Scientist: The surface this minibinder covers is a mostly helical patch, with aromatic and aliphatic side chains among charged ones, on a CdiI immunity protein domain-containing protein from Hyphomicrobiales.

The target is: MSEADDLFELDQLIRAYLHQDMELEAASVPEAIGRYARLNDERTKASLAAAMDLFLHRFHNDLHAEFARRYRYDFMPDELGLDVPGFFQMVRAILADPAAYRRYETGGRAAHG

The two-helix starting binder is: QKTTYEDILRNIEQYFQAFLRQYNNFRKSPEKSGEGLKEFLRVFLRIFKVFLKDLRRYLEDFFSQ

The predicted pose of the binder on its target:
């Protein structure tokens, strides 16, 4: 599989939905993720989940640097006080229950391992 | 590996499918207010902007090799 196929939906989430210009209308990144979840079907959301898993597996040695290499001009989890795995956990939670995005707007820090 | 013709065509197809999904999801949405339309158009146009950036990058990589 080419890199573009494998990670396409993660690229779409970050670059099309979380780009700085999108925040002109969205109050928060969790709200923008909720919007993604409402606007996309289950097949697309499953592809996003698979892309997040693949990212964690393929780049496990340097998750932050690889995320920054691809997306630093768009969005970084650091803005929410999260690392990459914590951000992906938040994305999964909002995909499962989009109406609950507000839960993550004021205290989105994941529990420690 | 370097960018190939197949990589470019596959990426273009992925974007067409993404546009079709956004349009179909809007068509099926019960929310057809003017604000719903504006939100759809903003998302659609941003996906298009991302597509143009990717296409330019792929073409630059392809012709530079």
């Amino acid at each position: 599989m080419s890199e573009a196929d494998d990670l396409f939906e993660l690229d779409q989430l970050i670059r099309a939905y979380l780009h700085q210009d999108m925040e002109l209308e969205a109050a928060s990144v969790p709200e923008a993720i909720g919007r993604y979840a409402r606007l996309n079907d289950e097949r697309t959301k499953a592809s996003l989940a698979a892309a997040m898993d693949l990212f964690l597996h393929r780049f496990h040695n340097d998750l932050h640097a690889e995320f920054a290499r691809r997306y630093r001009y768009d969005f970084m989890p650091d803005e929410l006080g999260l690392d990459v795995p914590g951000f992906f956990q938040m994305v999964r939670a909002i995909l499962a229950d989009p109406a609950a995005y507000r839960r993550y707007e004021t205290g989105g820090r994941a529990a420690h391992g | 590996q370097k960018t190939t013709y197949e990589d470019i065509l596959r990426n273009i197809e992925q974007y067409f499918q993404a546009f079709l999904r956004q349009y179909n999801n809007f068509r099926k949405s019960p929310e057809k207010s003017g604000e719903g339309l504006k939100e759809f158009l903003r998302v659609f146009l941003r996906i298009f902007k991302v597509f143009l950036k990717d296409l330019r990058r792929y073409l630059e990589d392809f012709f530079s090799q």

Colleague: All structures and binding changes here are computed predictions, unconfirmed by measurement. Each round edits the binder and is judged against the best design so far.

Scientist: Would I47K, in helix 2, hurt how this binder sticks to the target?

Colleague: No, it's predicted to help, and it carries forward. Both isoleucine and lysine only graze target Q12 and A16. Elsewhere, binder N25 gains packing on target N40 and D41, and binder V43 on target L39, while binder R21 loses its bonds to target E9 and T44. The contacts at the edited position don't explain the gain.

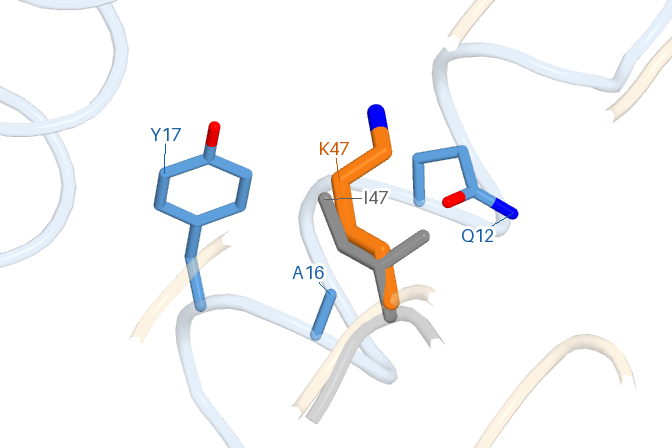
I47K beside target Q12, A16 and Y17, with the old side chain gray, the new one orange and target residues blue. Only one of the repeated predictions is pictured each time, with dashes for its possible hydrogen bonds; the text follows the consensus of the predictions, so the two can differ.

Scientist: Predict the outcome of R21G, R42Y and K47I on complex formation.

Colleague: It's predicted to be disfavoured, so the edits are dropped. Tyrosine 42 trades a salt bridge with target E25 for packing on target E23 and L24. Glycine 21 gives up a faint touch on target T44, and K47I undoes the previous edit. Any of these could contribute.

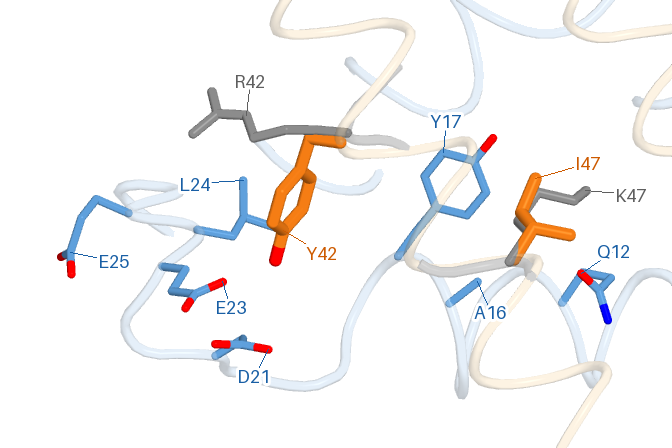
R42Y and K47I, with target Q12, A16, Y17, E23, L24 and E25.

Scientist: What is the expected binding outcome of V43E, R46E and D54E?

Colleague: Greatly diminished binding is expected, with no reliable placement on the target. Beforehand, binder V43 rests on target Y17 and L39, binder R46 hydrogen-bonds to target H19 and the R15 backbone, and binder D54 pairs with target R15. Charging a hydrophobic contact and removing a hydrogen-bond donor both look costly, but their effects can't be separated.

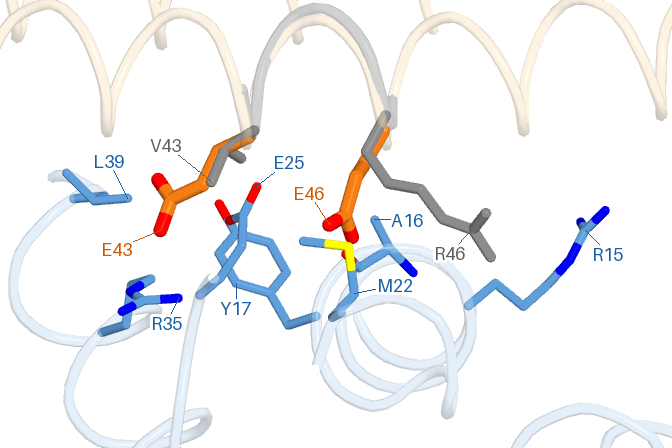
R46E and V43E laid onto the earlier design's pose, near target R15, A16, Y17 and L39.

Scientist: Is the E39I variant a stronger binder?

Colleague: No, it's predicted to be weaker. This helix 2 glutamate forms salt bridges with target R35 and R38 and lies against target L39. Isoleucine keeps only the packing on target R35, which suggests that the negative charge matters beside those arginines.

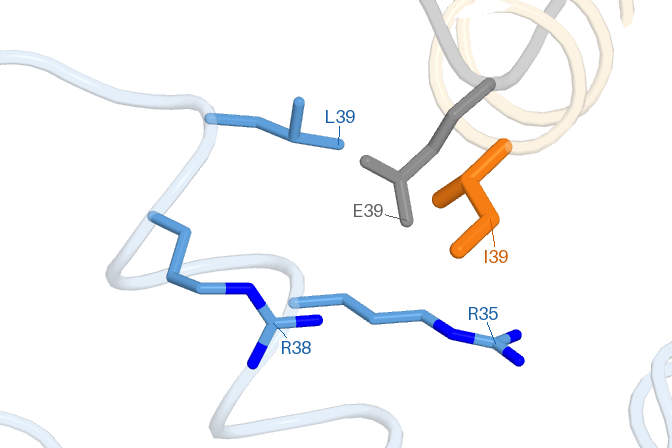
E39I with target R35, R38 and L39.

Scientist: Claim: the variant with N25I, R42N and R57G binds better than the best design so far. Agree or disagree?

Colleague: Disagree; it's modelled to bind worse. Isoleucine 25 still meets target N40 and D41 but loses the hydrogen bond to the target's L39 backbone. Asparagine 42 loses the salt bridge to target E25. Glycine 57 removes a positive charge near target R15, though glycine also tends to destabilize helices. No single edit can be blamed.

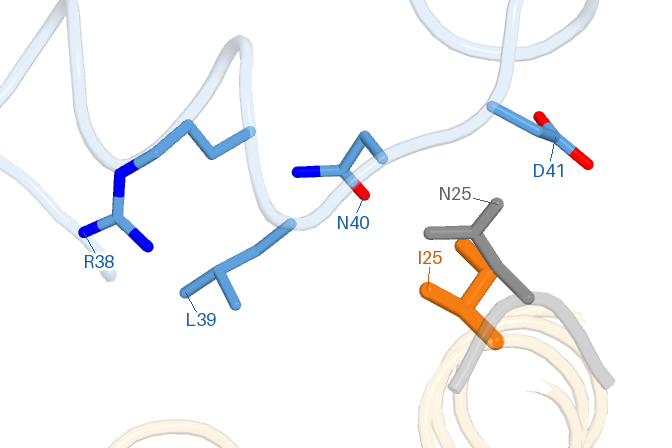
N25I with target R38, L39, N40 and D41.

Scientist: Would R46M, V50T and D54E hurt binding?

Colleague: Yes, they're predicted to hurt badly, leaving no trustworthy bound arrangement. Methionine lacks the hydrogen-bonding groups of binder R46, threonine adds polarity where binder V50 leans on target R15, and glutamate lengthens the acid paired with that arginine. D54E has now appeared in two large losses, but always with other edits.

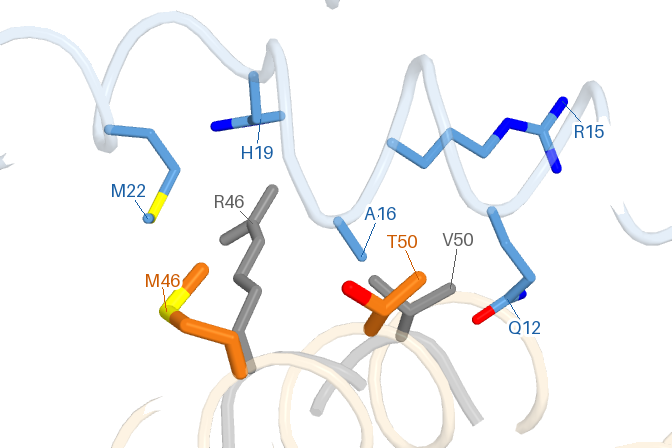
R46M and V50T near target R15, A16, H19 and M22.

Scientist: Predict what A18L does to complex formation.

Colleague: It's predicted to be strongly disfavoured. This helix 1 alanine sits against target F8, and with leucine the binder has no dependable docking position. The likely reason is a fit too close for a larger side chain.

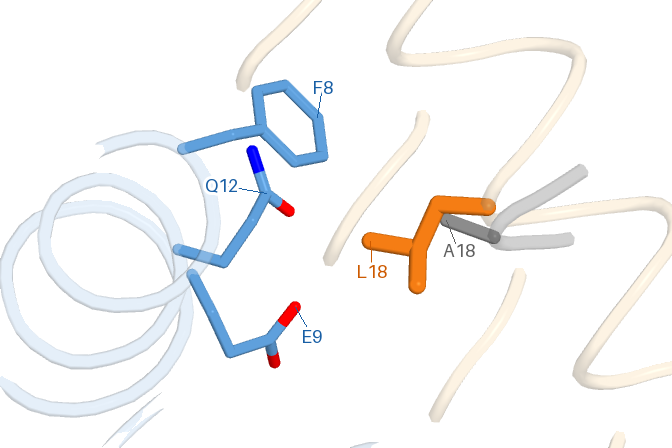
A18L with target F8, E9 and Q12.

Scientist: What is the expected outcome of K28S?

Colleague: Binding is expected to be about unchanged. Neither side chain makes lasting contact with the target from this helix 1 position. The best design so far still carries only I47K.

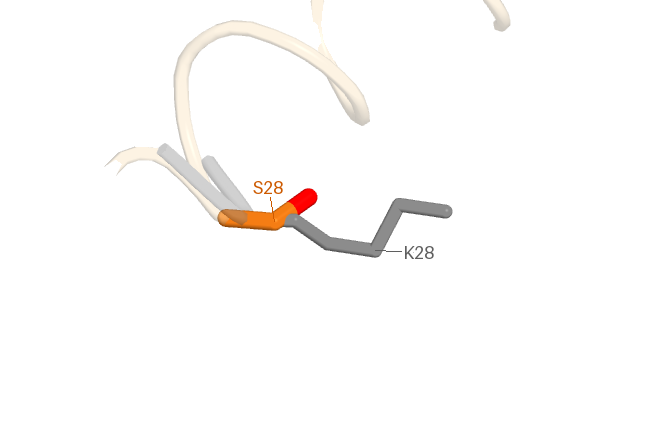
K28S, with no target residue close enough to draw.

Scientist: Is the variant with D7S, V43I and V50I a stronger binder?

Colleague: Yes, stronger in the prediction, and all three edits are kept. Isoleucine 50 reaches target A16 as well as R15, while isoleucine 43 keeps target Y17 but loses L39. Binder position 7 has no steady contact either way. Hydrogen bonds also appear from binder K47 to target Y17 and from binder R21 to target T44. Slightly larger hydrophobic groups may seat helix 2 better, though this round isolates none of the edits.

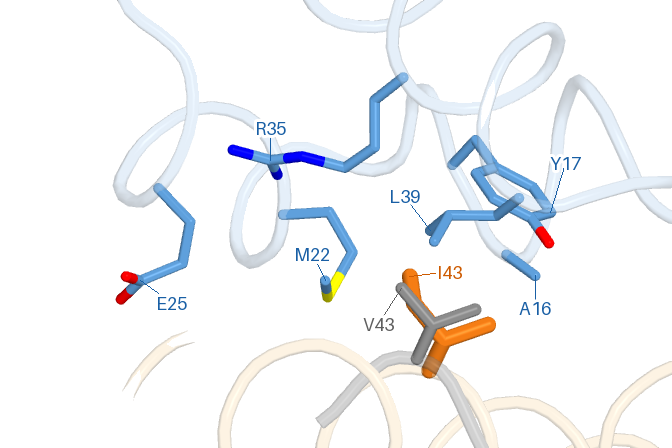
V43I near target A16, Y17, M22 and L39.

Scientist: Claim: D54T makes a better binder. Agree or disagree?

Colleague: Disagree; predicted binding is far worse. Neutral threonine loses the salt bridge to target R15. Binder R46 also loses its hydrogen bond to that residue's backbone, and binder K47 its bond to target Y17. The aspartate seems to anchor this stretch of helix 2.

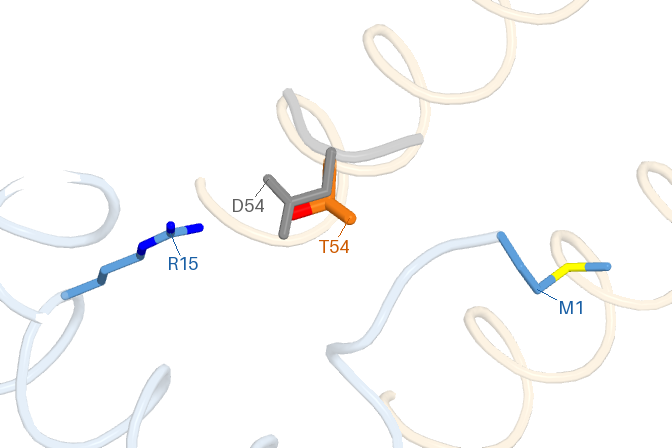
D54T with target M1 and R15.

Scientist: Would I43K hurt how the binder sticks?

Colleague: Yes, it's predicted to hurt severely, and no convincing complex emerges. Isoleucine rests on target Y17, where lysine would probably have to bury its charge. That fits the earlier loss in the round that included V43E.

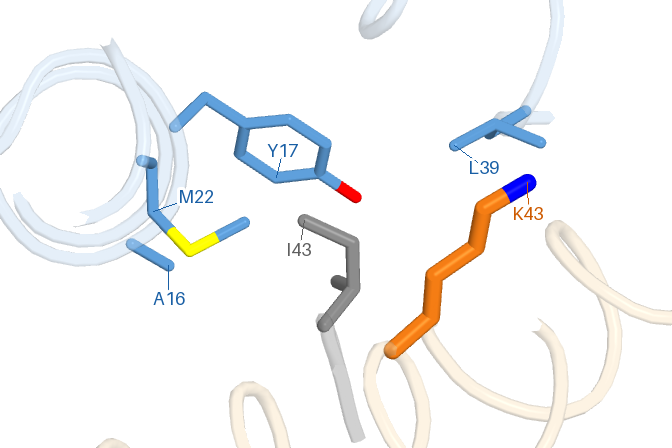
I43K laid onto the earlier design's pose, with target A16, Y17, M22 and L39.

Scientist: Predict the outcome of Q22L on complex formation.

Colleague: It's predicted to be favoured, so the edit stays. The helix 1 glutamine only brushes target Y17 and L39, whereas leucine settles against L39, a plausible hydrophobic match. Binder I43 also gains that target leucine, although binder K47 loses contact with target A16 and Y17.

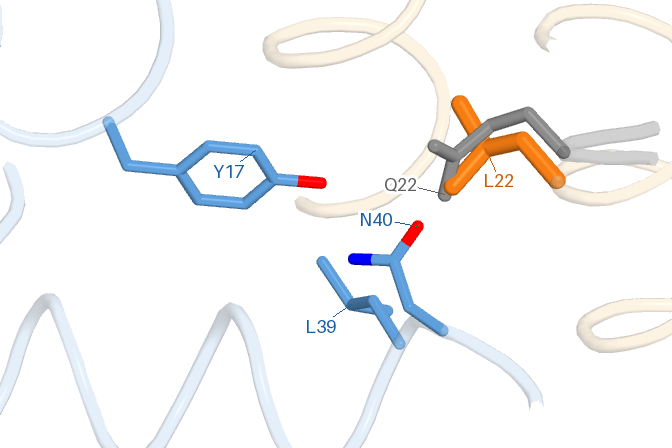
Q22L with target Y17, L39 and N40.

Scientist: What is the expected binding outcome of R10K, K47R and I50V?

Colleague: Little change is expected, and the edits aren't kept. Lysine 10 preserves the salt bridge to target D5, and valine 50 still covers target R15 and A16. Arginine 47 keeps the hydrogen bond to target Q12, adding bonds to target Y17 and N40 and a salt bridge to target E9. In this combination, extra contacts bring no net gain.

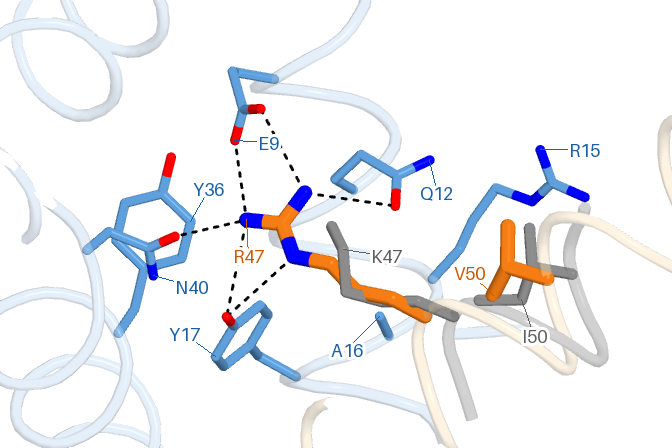
K47R and I50V near target E9, Q12, R15, A16, Y17 and N40.

Scientist: Do Y15R, L22H and R46K give a stronger binder?

Colleague: No, it's predicted to be much weaker, and its position on the target is uncertain. The edits replace a tyrosine lying on target F8 and Q12, the leucine on target L39, and an arginine bonded to target H19 and the R15 backbone. Making hydrophobic contacts more polar could explain it, but the individual effects are unresolved.

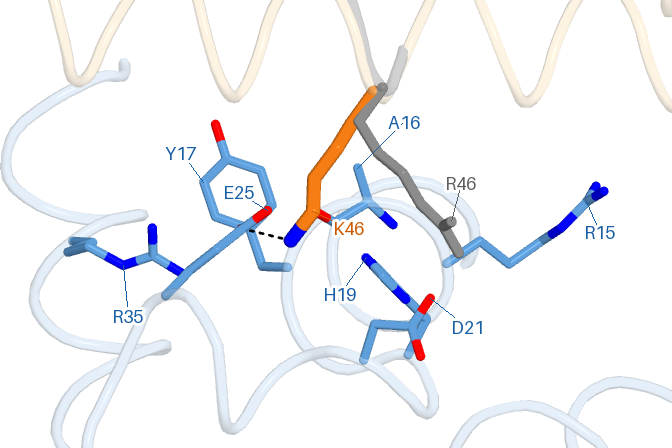
R46K near target R15, A16, H19, D21 and E25.

Scientist: Claim: Y15N, R42I and L45K improve on the best design so far. Agree or disagree?

Colleague: Agree, the variant is predicted to bind better, and all three carry forward. Asparagine 15 keeps target F8 but loses Q12. Isoleucine 42 exchanges the salt bridge with target E25 for packing on target E23 and L24, and removes a like charge near target R35. Lysine 45 pairs with target E23, where leucine had no stable partner, and binder I43 gains target L24. Together they may suit this acidic loop and its leucine better.

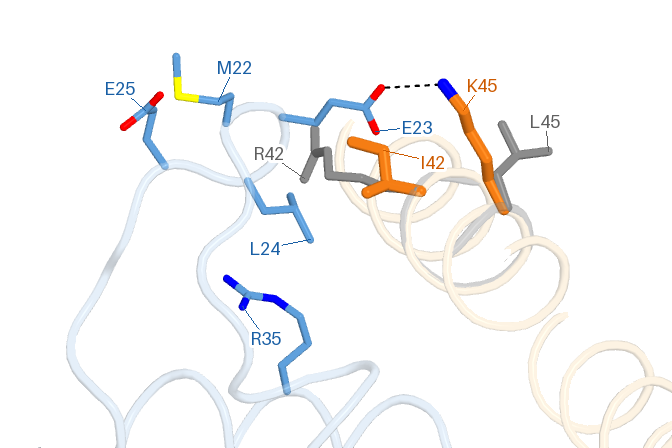
R42I and L45K with target M22, E23, L24, E25 and R35.

Scientist: Would R46K on its own hurt?

Colleague: No, the prediction shows no real effect, so arginine stays. In this design it forms a salt bridge with target D21 and a hydrogen bond to the target's A16 backbone. Lysine instead uses target E25 and the H19 backbone. Either positive side chain appears able to find partners here.

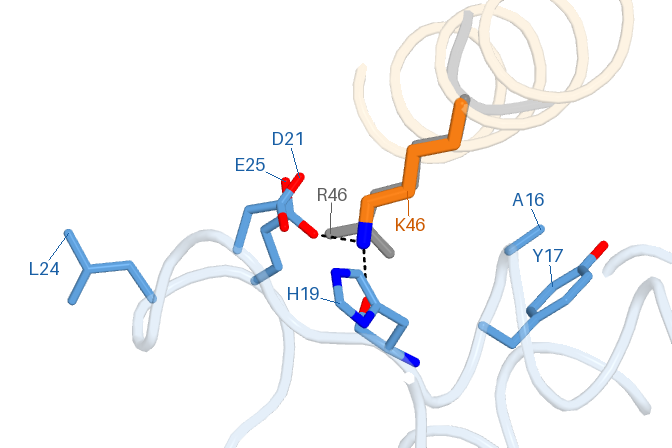
R46K near target A16, H19, D21, L24 and E25.

Scientist: Predict the effect of D54S on complex formation.

Colleague: It's predicted to be heavily disfavoured. Serine gives up the salt bridge to target R15, and packing is also lost around target L39, N40 and D41. As with threonine, a hydroxyl apparently can't stand in for the charge.

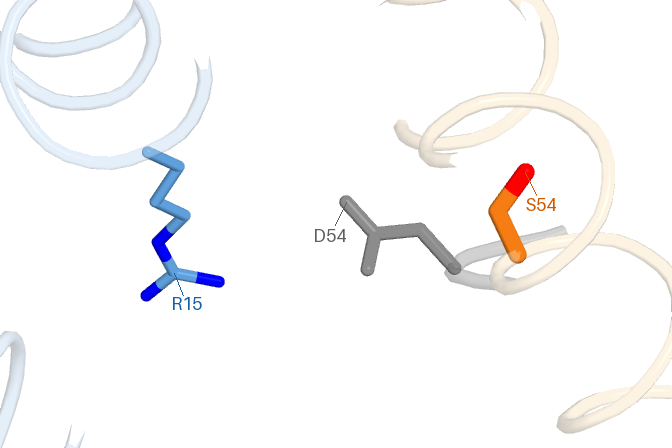
D54S with target R15.

Scientist: What is the expected binding outcome of F63L?

Colleague: Predicted binding is about the same, and the edit isn't kept. Near the end of helix 2, neither residue engages the target consistently.

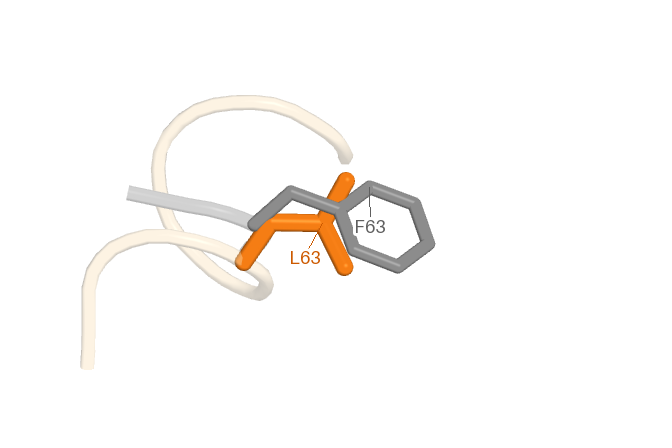
F63L, with no target residue near enough to show.

Scientist: Which design comes out best overall?

Colleague: The one carrying D7S, Y15N, Q22L, R42I, V43I, L45K, I47K and V50I. It's predicted to bind far better than the start, with a confidently modelled interface.

Its sequence is: QKTTYESILRNIEQNFQAFLRLYNNFRKSPEKSGEGLKEFLIIFKRKFKIFLKDLRRYLEDFFSQ

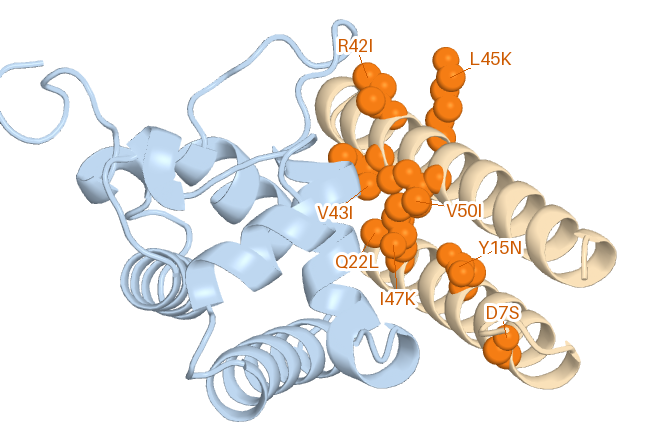
The whole final complex, with the target pale blue, the binder pale orange and side chains that differ from the start as orange spheres.

Scientist: So what does this target want from a binder?

Colleague: The predictions favour hydrophobic packing flanked by matched charges. On helix 1, that means a small alanine at 18 against target F8 and leucine at 22 against target L39. On helix 2, it means valine or isoleucine at 43 over target Y17, and at 50 over target R15 and A16.

The best-supported charges are binder D54, facing target R15, and binder E39, facing target R35 and R38. Arginine or lysine at binder 46 suits the target's acidic loop. Binder I42 and K45 also meet that loop, though their support comes from a combined edit. Lysine is favoured over isoleucine at binder 47, for unclear reasons.

The predictions argue against bulk at binder 18, charge at 43, and neutral replacements for the acids at 39 and 54. Edits away from the interface, at binder 28 and 63, offer little.